User: The target is an ACT domain-containing protein from Planctomycetota, possibly just one domain of it.

Its sequence is: MEVVRVPEFSIYLADRPGELAGVLEALAAAGAKVTALSVVETVNGVDRKGLVRLIGEPAEAIRRVCESVADTGAGPVSESEVLVVSLGEHPGRFREVAVRLADERVNVRYLYQCPSMMGEGARFVLRVEDPAKAEEIVRDLTLPASGTETGLGGAAGAA

The starting design, an 87-residue minibinder, is: DPTEGLEPVMTLIAPLEEGVRLVLNVYKLSENDRIAKFYMKVYLITPDEVRLTDEMPAYFPSNPGTMRSARDFAEYVLRENVDLYNQ

Structure prediction before any mutation:
């Protein structure tokens, strides 16, 4: 199980044909690779909007495109820090993640599944209230269980 | 902290239940002739705590309607947090 903390960019597009395609073309032209994408409909004030959430690399290229989108009046753009969690061969580990975040009182605001790199199991984007704390919690779950350290005699002398 | 030393340019409040409310502060970070940059912080206030539940930068075109656009987006963010609380 792996975890990284990355910027996610949110673009609130007007409900017009071609708006998403235009953003994606601008991203490609800037040399950005989109590695996670979610599109949902939302209401901003009285208007329906296409909420596009995206993650990719380099983040600076994506940020520049987002600023250009805001300049054209297409919609507000924001960014948030999110977790990308890859479960690998352990799908039951997501339950452990959810339980542990709840125990530590870290709210999950939303999540969505995204394509796995090289088919390595389920991969999720999580938007949480405290990303740094959530990252540490998930990273602690990637370590051997405390019981294994006593059975293995580890490098720190059965620490 | 992007908002260190800044005062909010607007504050929105949503009561949730007795003694519990959300407070959204909007800060203006910068503006040039094309882009206005804001930062938003959402707090849940209960009898027991004040907790930062959400924060984000938000970018808008720089024009006479910028403050209205920022307020409309802030109202949207606040409504999303109300909905999340009521789940």
């Amino acid at each position: 199980m792996e975890v990284v903390r990355v910027p996610e960019f949110s673009i609130y597009l007007a409900d017009r044909p071609g708006e998403l395609a235009g953003v994606l073309e601008a991203l490609a032209a800037a040399g950005a690779k989109v590695t996670a994408l979610s599109v949902v409909e939302t209401v901003n004030g009285v208007d329906r909007k296409g909420l596009v959430r995206l993650i990719g690399e380099p983040a600076e290229a994506i940020r520049r495109v987002c600023e250009s989108v805001a300049d054209t009046g297409a919609g507000p753009v924001s960014e948030s820090e999110v977790l990308v969690v890859s479960l690998g061969e352990h799908p039951g580990r997501f339950r452990e993640v959810a339980v542990r975040l709840a125990d530590e009182r870290v709210n999950v605001r939303y999540l969505y599944q995204c394509p796995s790199m090289m088919g390595e199991g389920a991969r999720f984007v999580l938007r949480v209230e405290d990303p740094a704390k959530a990252e540490e919690i998930v990273r602690d779950l990637t370590l051997p269980a405390s019981g294994t350290e006593t059975g293995l005699g580890g490098a720190a002398g059965a620490a | 902290d992007p908002t260190e030393g800044l005062e909010p340019v607007m504050t929105l409040i949503a009561p949730l239940e007795e003694g519990v409310r959300l407070v959204l502060n909007v800060y203006k970070l910068s503006e040039n002739d094309r882009i206005a940059k804001f930062y938003m912080k959402v707090y849940l206030i209960t009898p027991d705590e004040v907790r930062l539940t959400d924060e984000m930068p938000a970018y808008f075109p720089s024009n006479p309607g910028t403050m209205r656009s920022a307020r409309d987006f802030a109202e949207y963010v606040l409504r999303e947090n109300v909905d999340l609380y009521n789940q």

Where does it sit?

Reply: The binder's fourth strand pairs with the target strand around V77. The site extends to a target helix bearing E67 and D71, a surface around Y12, and a charged patch of R109, R127 and E129. All structures and outcomes here are computed predictions, plausible but untested by experiment.

User: Call the best design so far the template. The first edit is M to F at position 56, where the methionine in strand 4 rests against target S78. Does it strengthen predicted binding?

Reply: Yes, stronger binding is predicted, and this mutant becomes the template. F56 also meets target S78, so the larger, stiffer ring probably fills the same space better.

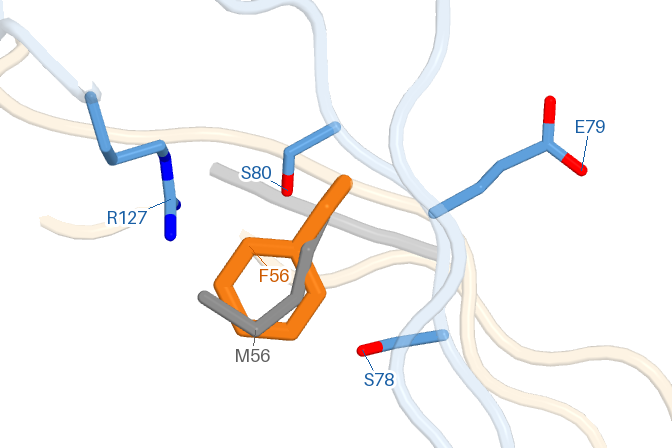
M to F at position 56, with the old side chain gray, the new one orange, and target S78, E79, S80 and R127 blue. Here and below, any dashes link polar atoms that lie close in one sampled model; the description keeps to bonds found in a majority of the models.

User: Binder T53, on the same strand, lies against target E129. With T to I at position 53, does the mutant hold on as well?

Reply: Yes, about as well in the model, so the template stays. Isoleucine keeps that contact, suggesting the threonine hydroxyl adds little.

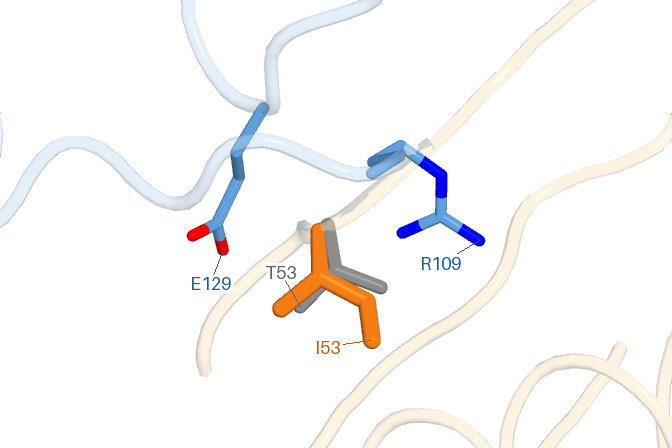
T to I at position 53, with target R109 and E129.

User: Tell me whether P to T at position 57 gains or loses affinity. This strand 4 proline touches target E79.

Reply: It gains a great deal of predicted affinity and becomes the template. T57 forms a backbone-to-backbone hydrogen bond with target E79. Proline lacks a backbone NH, so replacing it likely lets the strand pairing extend. Contacts shift elsewhere too: binder E49 gains a salt bridge to target R105, while binder P61 leaves target A70.

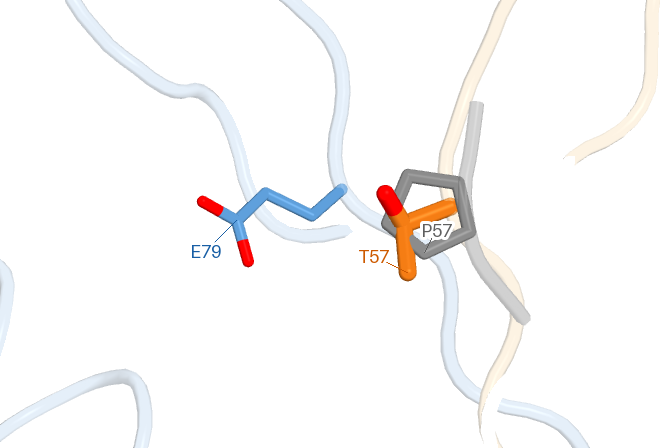
P to T at position 57, with target E79.

User: Binder D54, in strand 4, forms salt bridges with target R109 and R127. Would D to E at position 54 outcompete the template?

Reply: Plausibly not; they are predicted to be evenly matched, and D54 stays. Glutamate keeps the salt bridges and adds packing against target R127. Charge may matter more than length here.

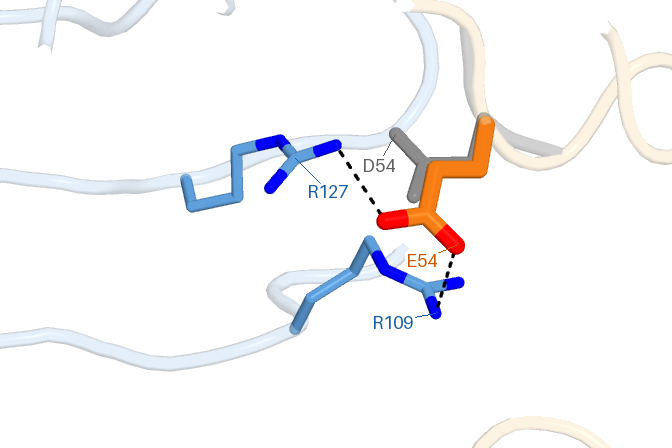
D to E at position 54, with target R109 and R127.

User: Should I prioritize R to H at position 34 together with F to S at position 73? The loop arginine forms a salt bridge with target D71, and the phenylalanine in helix 1 nestles against target Y12, P76 and S78.

Reply: No, predicted binding falls, so keep the template. H34 hydrogen-bonds to target D71 in place of the salt bridge, and S73 makes no lasting contact. Lost aromatic packing is a plausible cause, but this mutant cannot separate the edits.

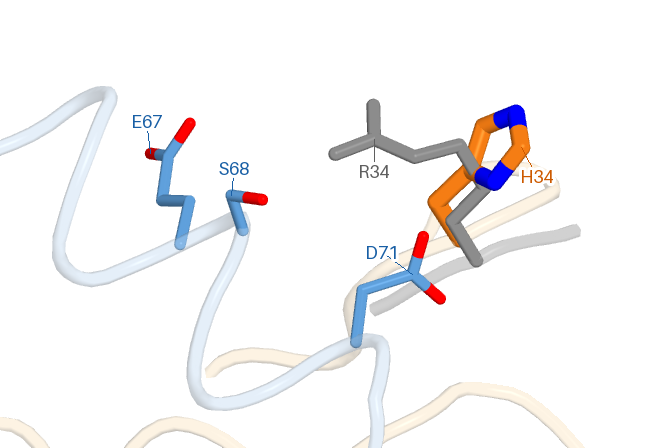
R to H at position 34, with target E67, S68 and D71.

User: Is R to A at position 34, alone, favourable? It replaces that same partner of target D71.

Reply: It is neutral in the prediction, and the template stands. A34 hardly reaches target D71, so the salt bridge seems dispensable. That casts suspicion on S73 in the previous mutant, although histidine could carry its own cost.

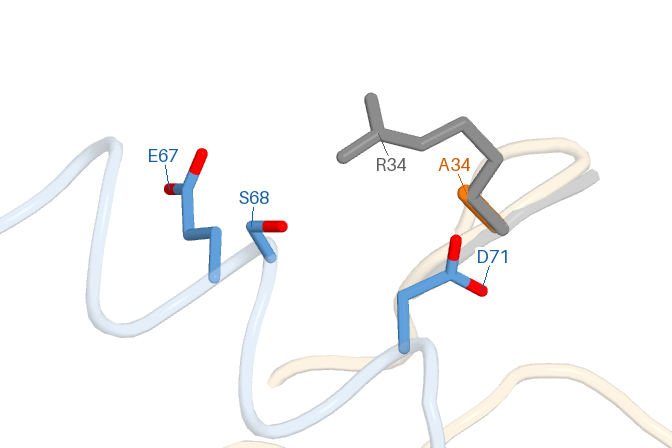
R to A at position 34, with target E67, S68 and D71.

User: Take K to N at position 37 with F to W at position 73. The strand 3 lysine pairs with target E67, and the phenylalanine meets target Y12, P76 and S78. Does binding strengthen?

Reply: No, modelled binding weakens sharply, and neither edit is kept. N37 only grazes target E67, while W73 retains target Y12 and P76 but loses S78. The missing salt bridge, an oversized ring or both could be responsible.

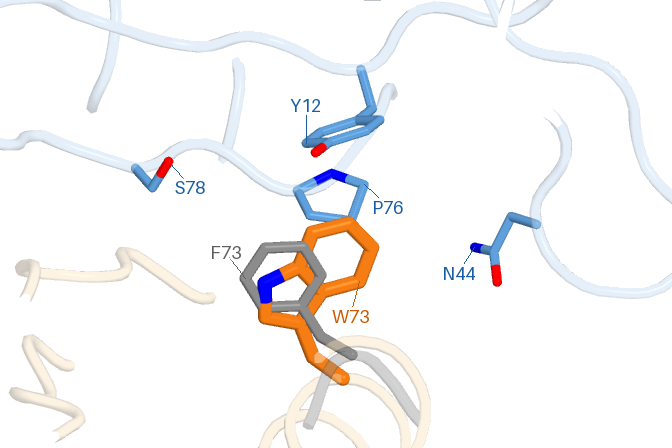
F to W at position 73, with target Y12, N44, P76 and S78.

User: The template's T53 touches target E129 and hydrogen-bonds through its backbone to target R109. With T to V at position 53, does the mutant hold on as well?

Reply: Yes, it is expected to hold about equally, so T53 remains. Valine still touches target E129 but lacks the bond to R109. Binder Y85 gains a hydrogen bond to target E129, and target R105 loses both an attraction to binder E49 and a repulsion from binder R51. These changes may cancel.

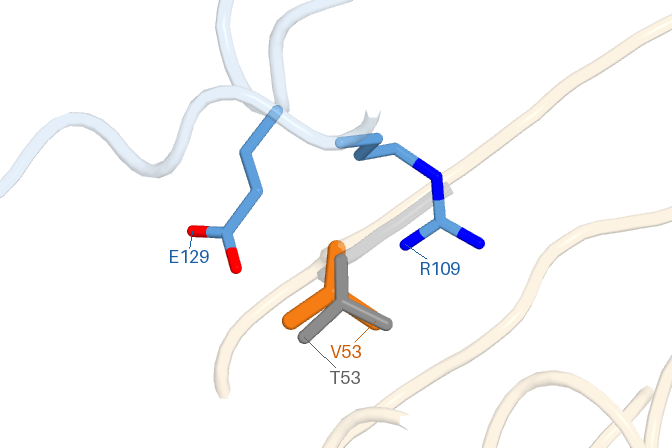
T to V at position 53, with target R109 and E129.

User: Tell me whether I to W at position 35 plus F to H at position 73 gains or loses affinity. The strand 3 isoleucine sits against target E67, A70 and D71, and the phenylalanine against target Y12, P76 and S78.

Reply: It loses predicted affinity and is set aside. Of those target contacts, W35 keeps only E67, and H73 drops S78. Tryptophan may fit the helix surface poorly, and histidine is smaller and more polar than phenylalanine, but neither effect is isolated.

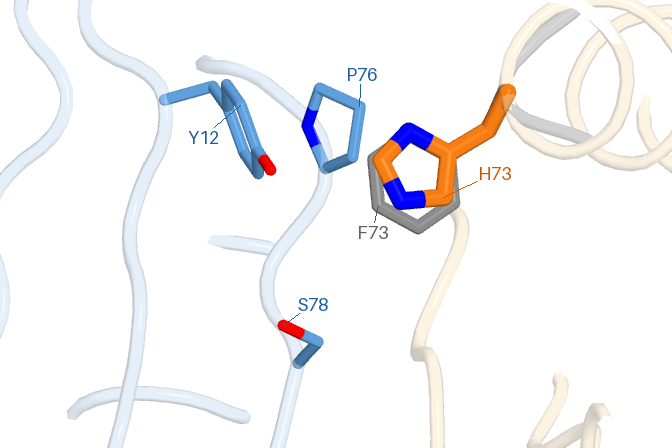
F to H at position 73, with target Y12, P76 and S78.

User: Binder L52, in strand 4, only brushes target E129. Would L to K at position 52 outcompete the template?

Reply: Probably not; the model has them level, so the template is unchanged. Lysine also makes scant contact with target E129, presumably too little for the opposite charges to help.

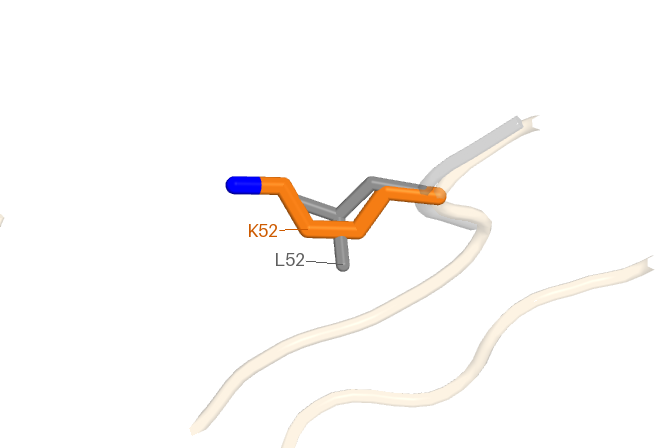
L to K at position 52, with no target residue near enough to draw.

User: Should I prioritize P to M at position 61 with E to S at position 80? The strand 4 proline now touches target D71, and the helix 1 glutamate skims target T42 and V43.

Reply: There is no particular reason to; predicted binding is about the same, and the template stays. M61 reaches target D71 and G73, S80 has no stable contact, and binder F73 loses target S78. Small gains and losses may balance.

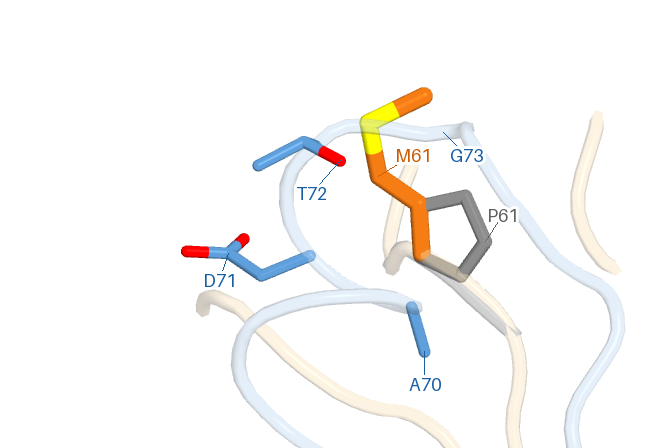
P to M at position 61, with target A70, D71, T72 and G73.

User: Is E to R at position 55 with T to Y at position 57 favourable? Both are in strand 4, where the glutamate scarcely meets target S80 and R127, and the threonine pairs with the backbone of target E79.

Reply: Yes, it is predicted to be favourable, and both edits enter the template. R55 hydrogen-bonds to the backbone of target E129. Y57 keeps the backbone pairing and also leans on target E79. Either addition could explain the gain, which comes despite binder E49 losing its salt bridge to target R105.

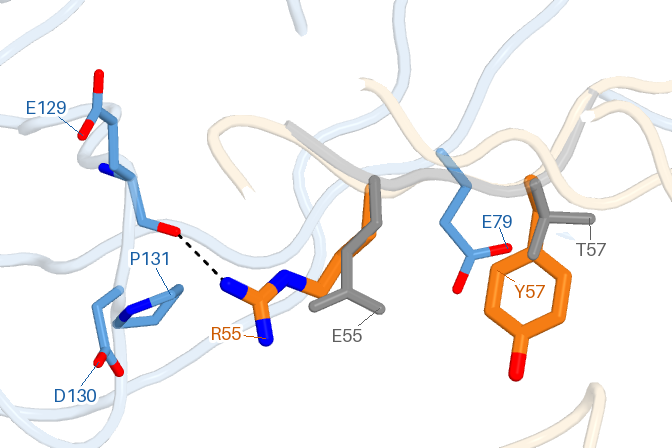
E to R at position 55 and T to Y at position 57, with target E79, E129, D130 and P131.

User: Next is L to Y at position 52 with Y to F at position 59. The leucine grazes target E129. The tyrosine, also in strand 4, contacts target E67 and V77, pairs with V77's backbone and hydrogen-bonds to target E79. Does binding strengthen?

Reply: No, computed binding is far weaker, so the template stands. Y52 still hardly meets target E129. F59 keeps the packing and backbone pairing but loses the hydrogen bond to target E79, while binder F56 gains contact with target S78. The missing hydroxyl is the likelier cause, though this pair alone cannot establish that.

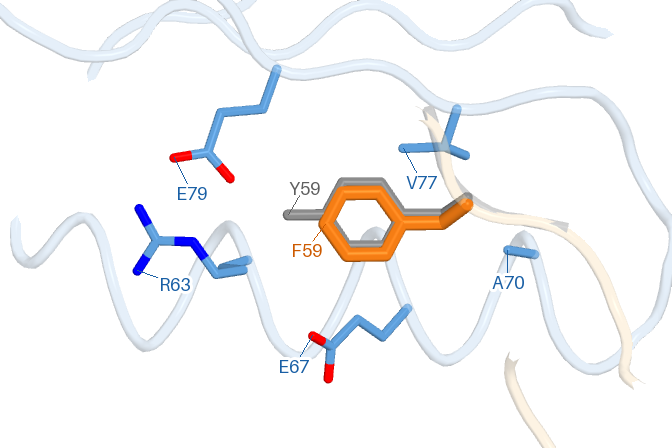
Y to F at position 59, with target R63, E67, A70, V77 and E79.

User: With only Y to F at position 59, replacing that partner of target E67, V77 and E79, does the mutant hold on as well as the template?

Reply: No, it is predicted to hold on far less well, and Y59 stays. The model cannot place this mutant reliably, so its contacts are unknown. Removing the hydroxyl is enough for a large predicted loss, probably because its bond to target E79 anchors the strand.

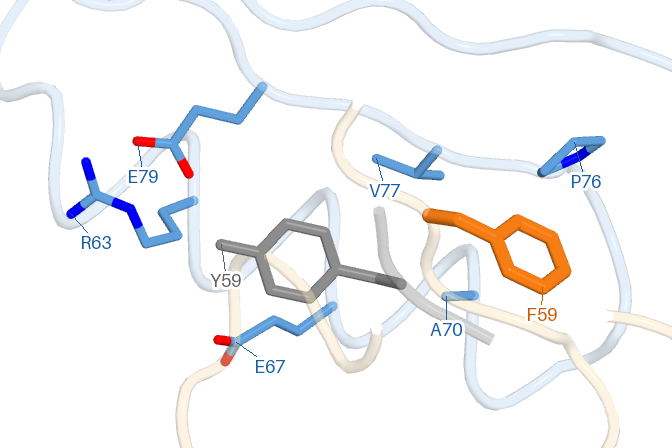
Y to F at position 59, laid onto the template's pose, with target R63, E67, A70, P76, V77 and E79.

User: Tell me whether A to I at position 58 plus N to S at position 81 gains or loses affinity. The strand 4 alanine lightly touches target V77 and S78, and the helix 1 asparagine hydrogen-bonds to target R109.

Reply: It loses affinity in the model and is not kept. I58 presses against target P76, V77 and S78, but binder F73 loses S78, and S81 makes no persistent contact. Isoleucine may crowd binder F73, the lost hydrogen bond may matter, or both.

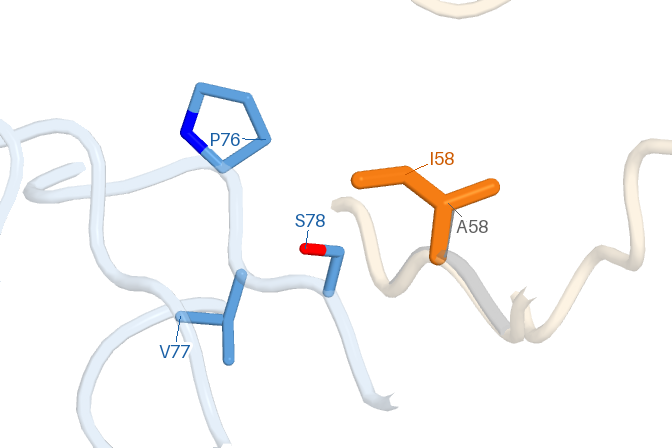
A to I at position 58, with target P76, V77 and S78.

User: Which design is best overall?

Reply: The last template, which is predicted to bind far better than the start. It carries E to R at position 55, M to F at position 56, and P to Y, by way of T, at position 57.

Its sequence is: DPTEGLEPVMTLIAPLEEGVRLVLNVYKLSENDRIAKFYMKVYLITPDEVRLTDRFYAYFPSNPGTMRSARDFAEYVLRENVDLYNQ

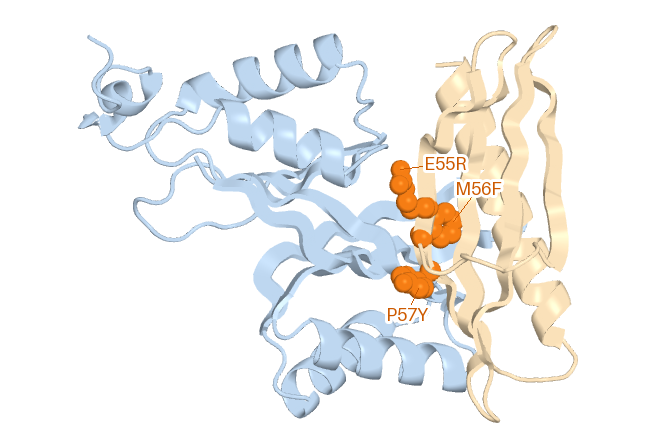
The final complex, with the target pale blue, the binder pale orange, and side chains that differ from the start as orange spheres.

User: What does this target want from a binder?

Reply: The predictions favour a strand whose backbone pairs with target V77 and E79, through binder positions 59 and 57. They favour tyrosine at 59, with its hydroxyl reaching target E79, and a residue with a backbone NH at 57. Phenylalanine beats methionine at 56, ending up against target S80. Binder R55 and Y57 help as a pair, with their separate shares unknown.

Beside the strand, phenylalanine at binder position 73 appears to suit target Y12, P76 and S78. Mutants with serine, histidine or tryptophan there all fare worse, though each carries a second edit. Either acidic side chain serves at 54, facing target R109 and R127. The binder tolerates alanine at 34, lysine at 52, isoleucine or valine at 53, and methionine at 61 with serine at 80, all without predicted gain.

The predictions argue most clearly against proline at 57 and against removing the hydroxyl at 59. More tentatively, since the evidence comes from paired edits, they discourage extra bulk at 35 or 58 and shorter side chains at 37 or 81.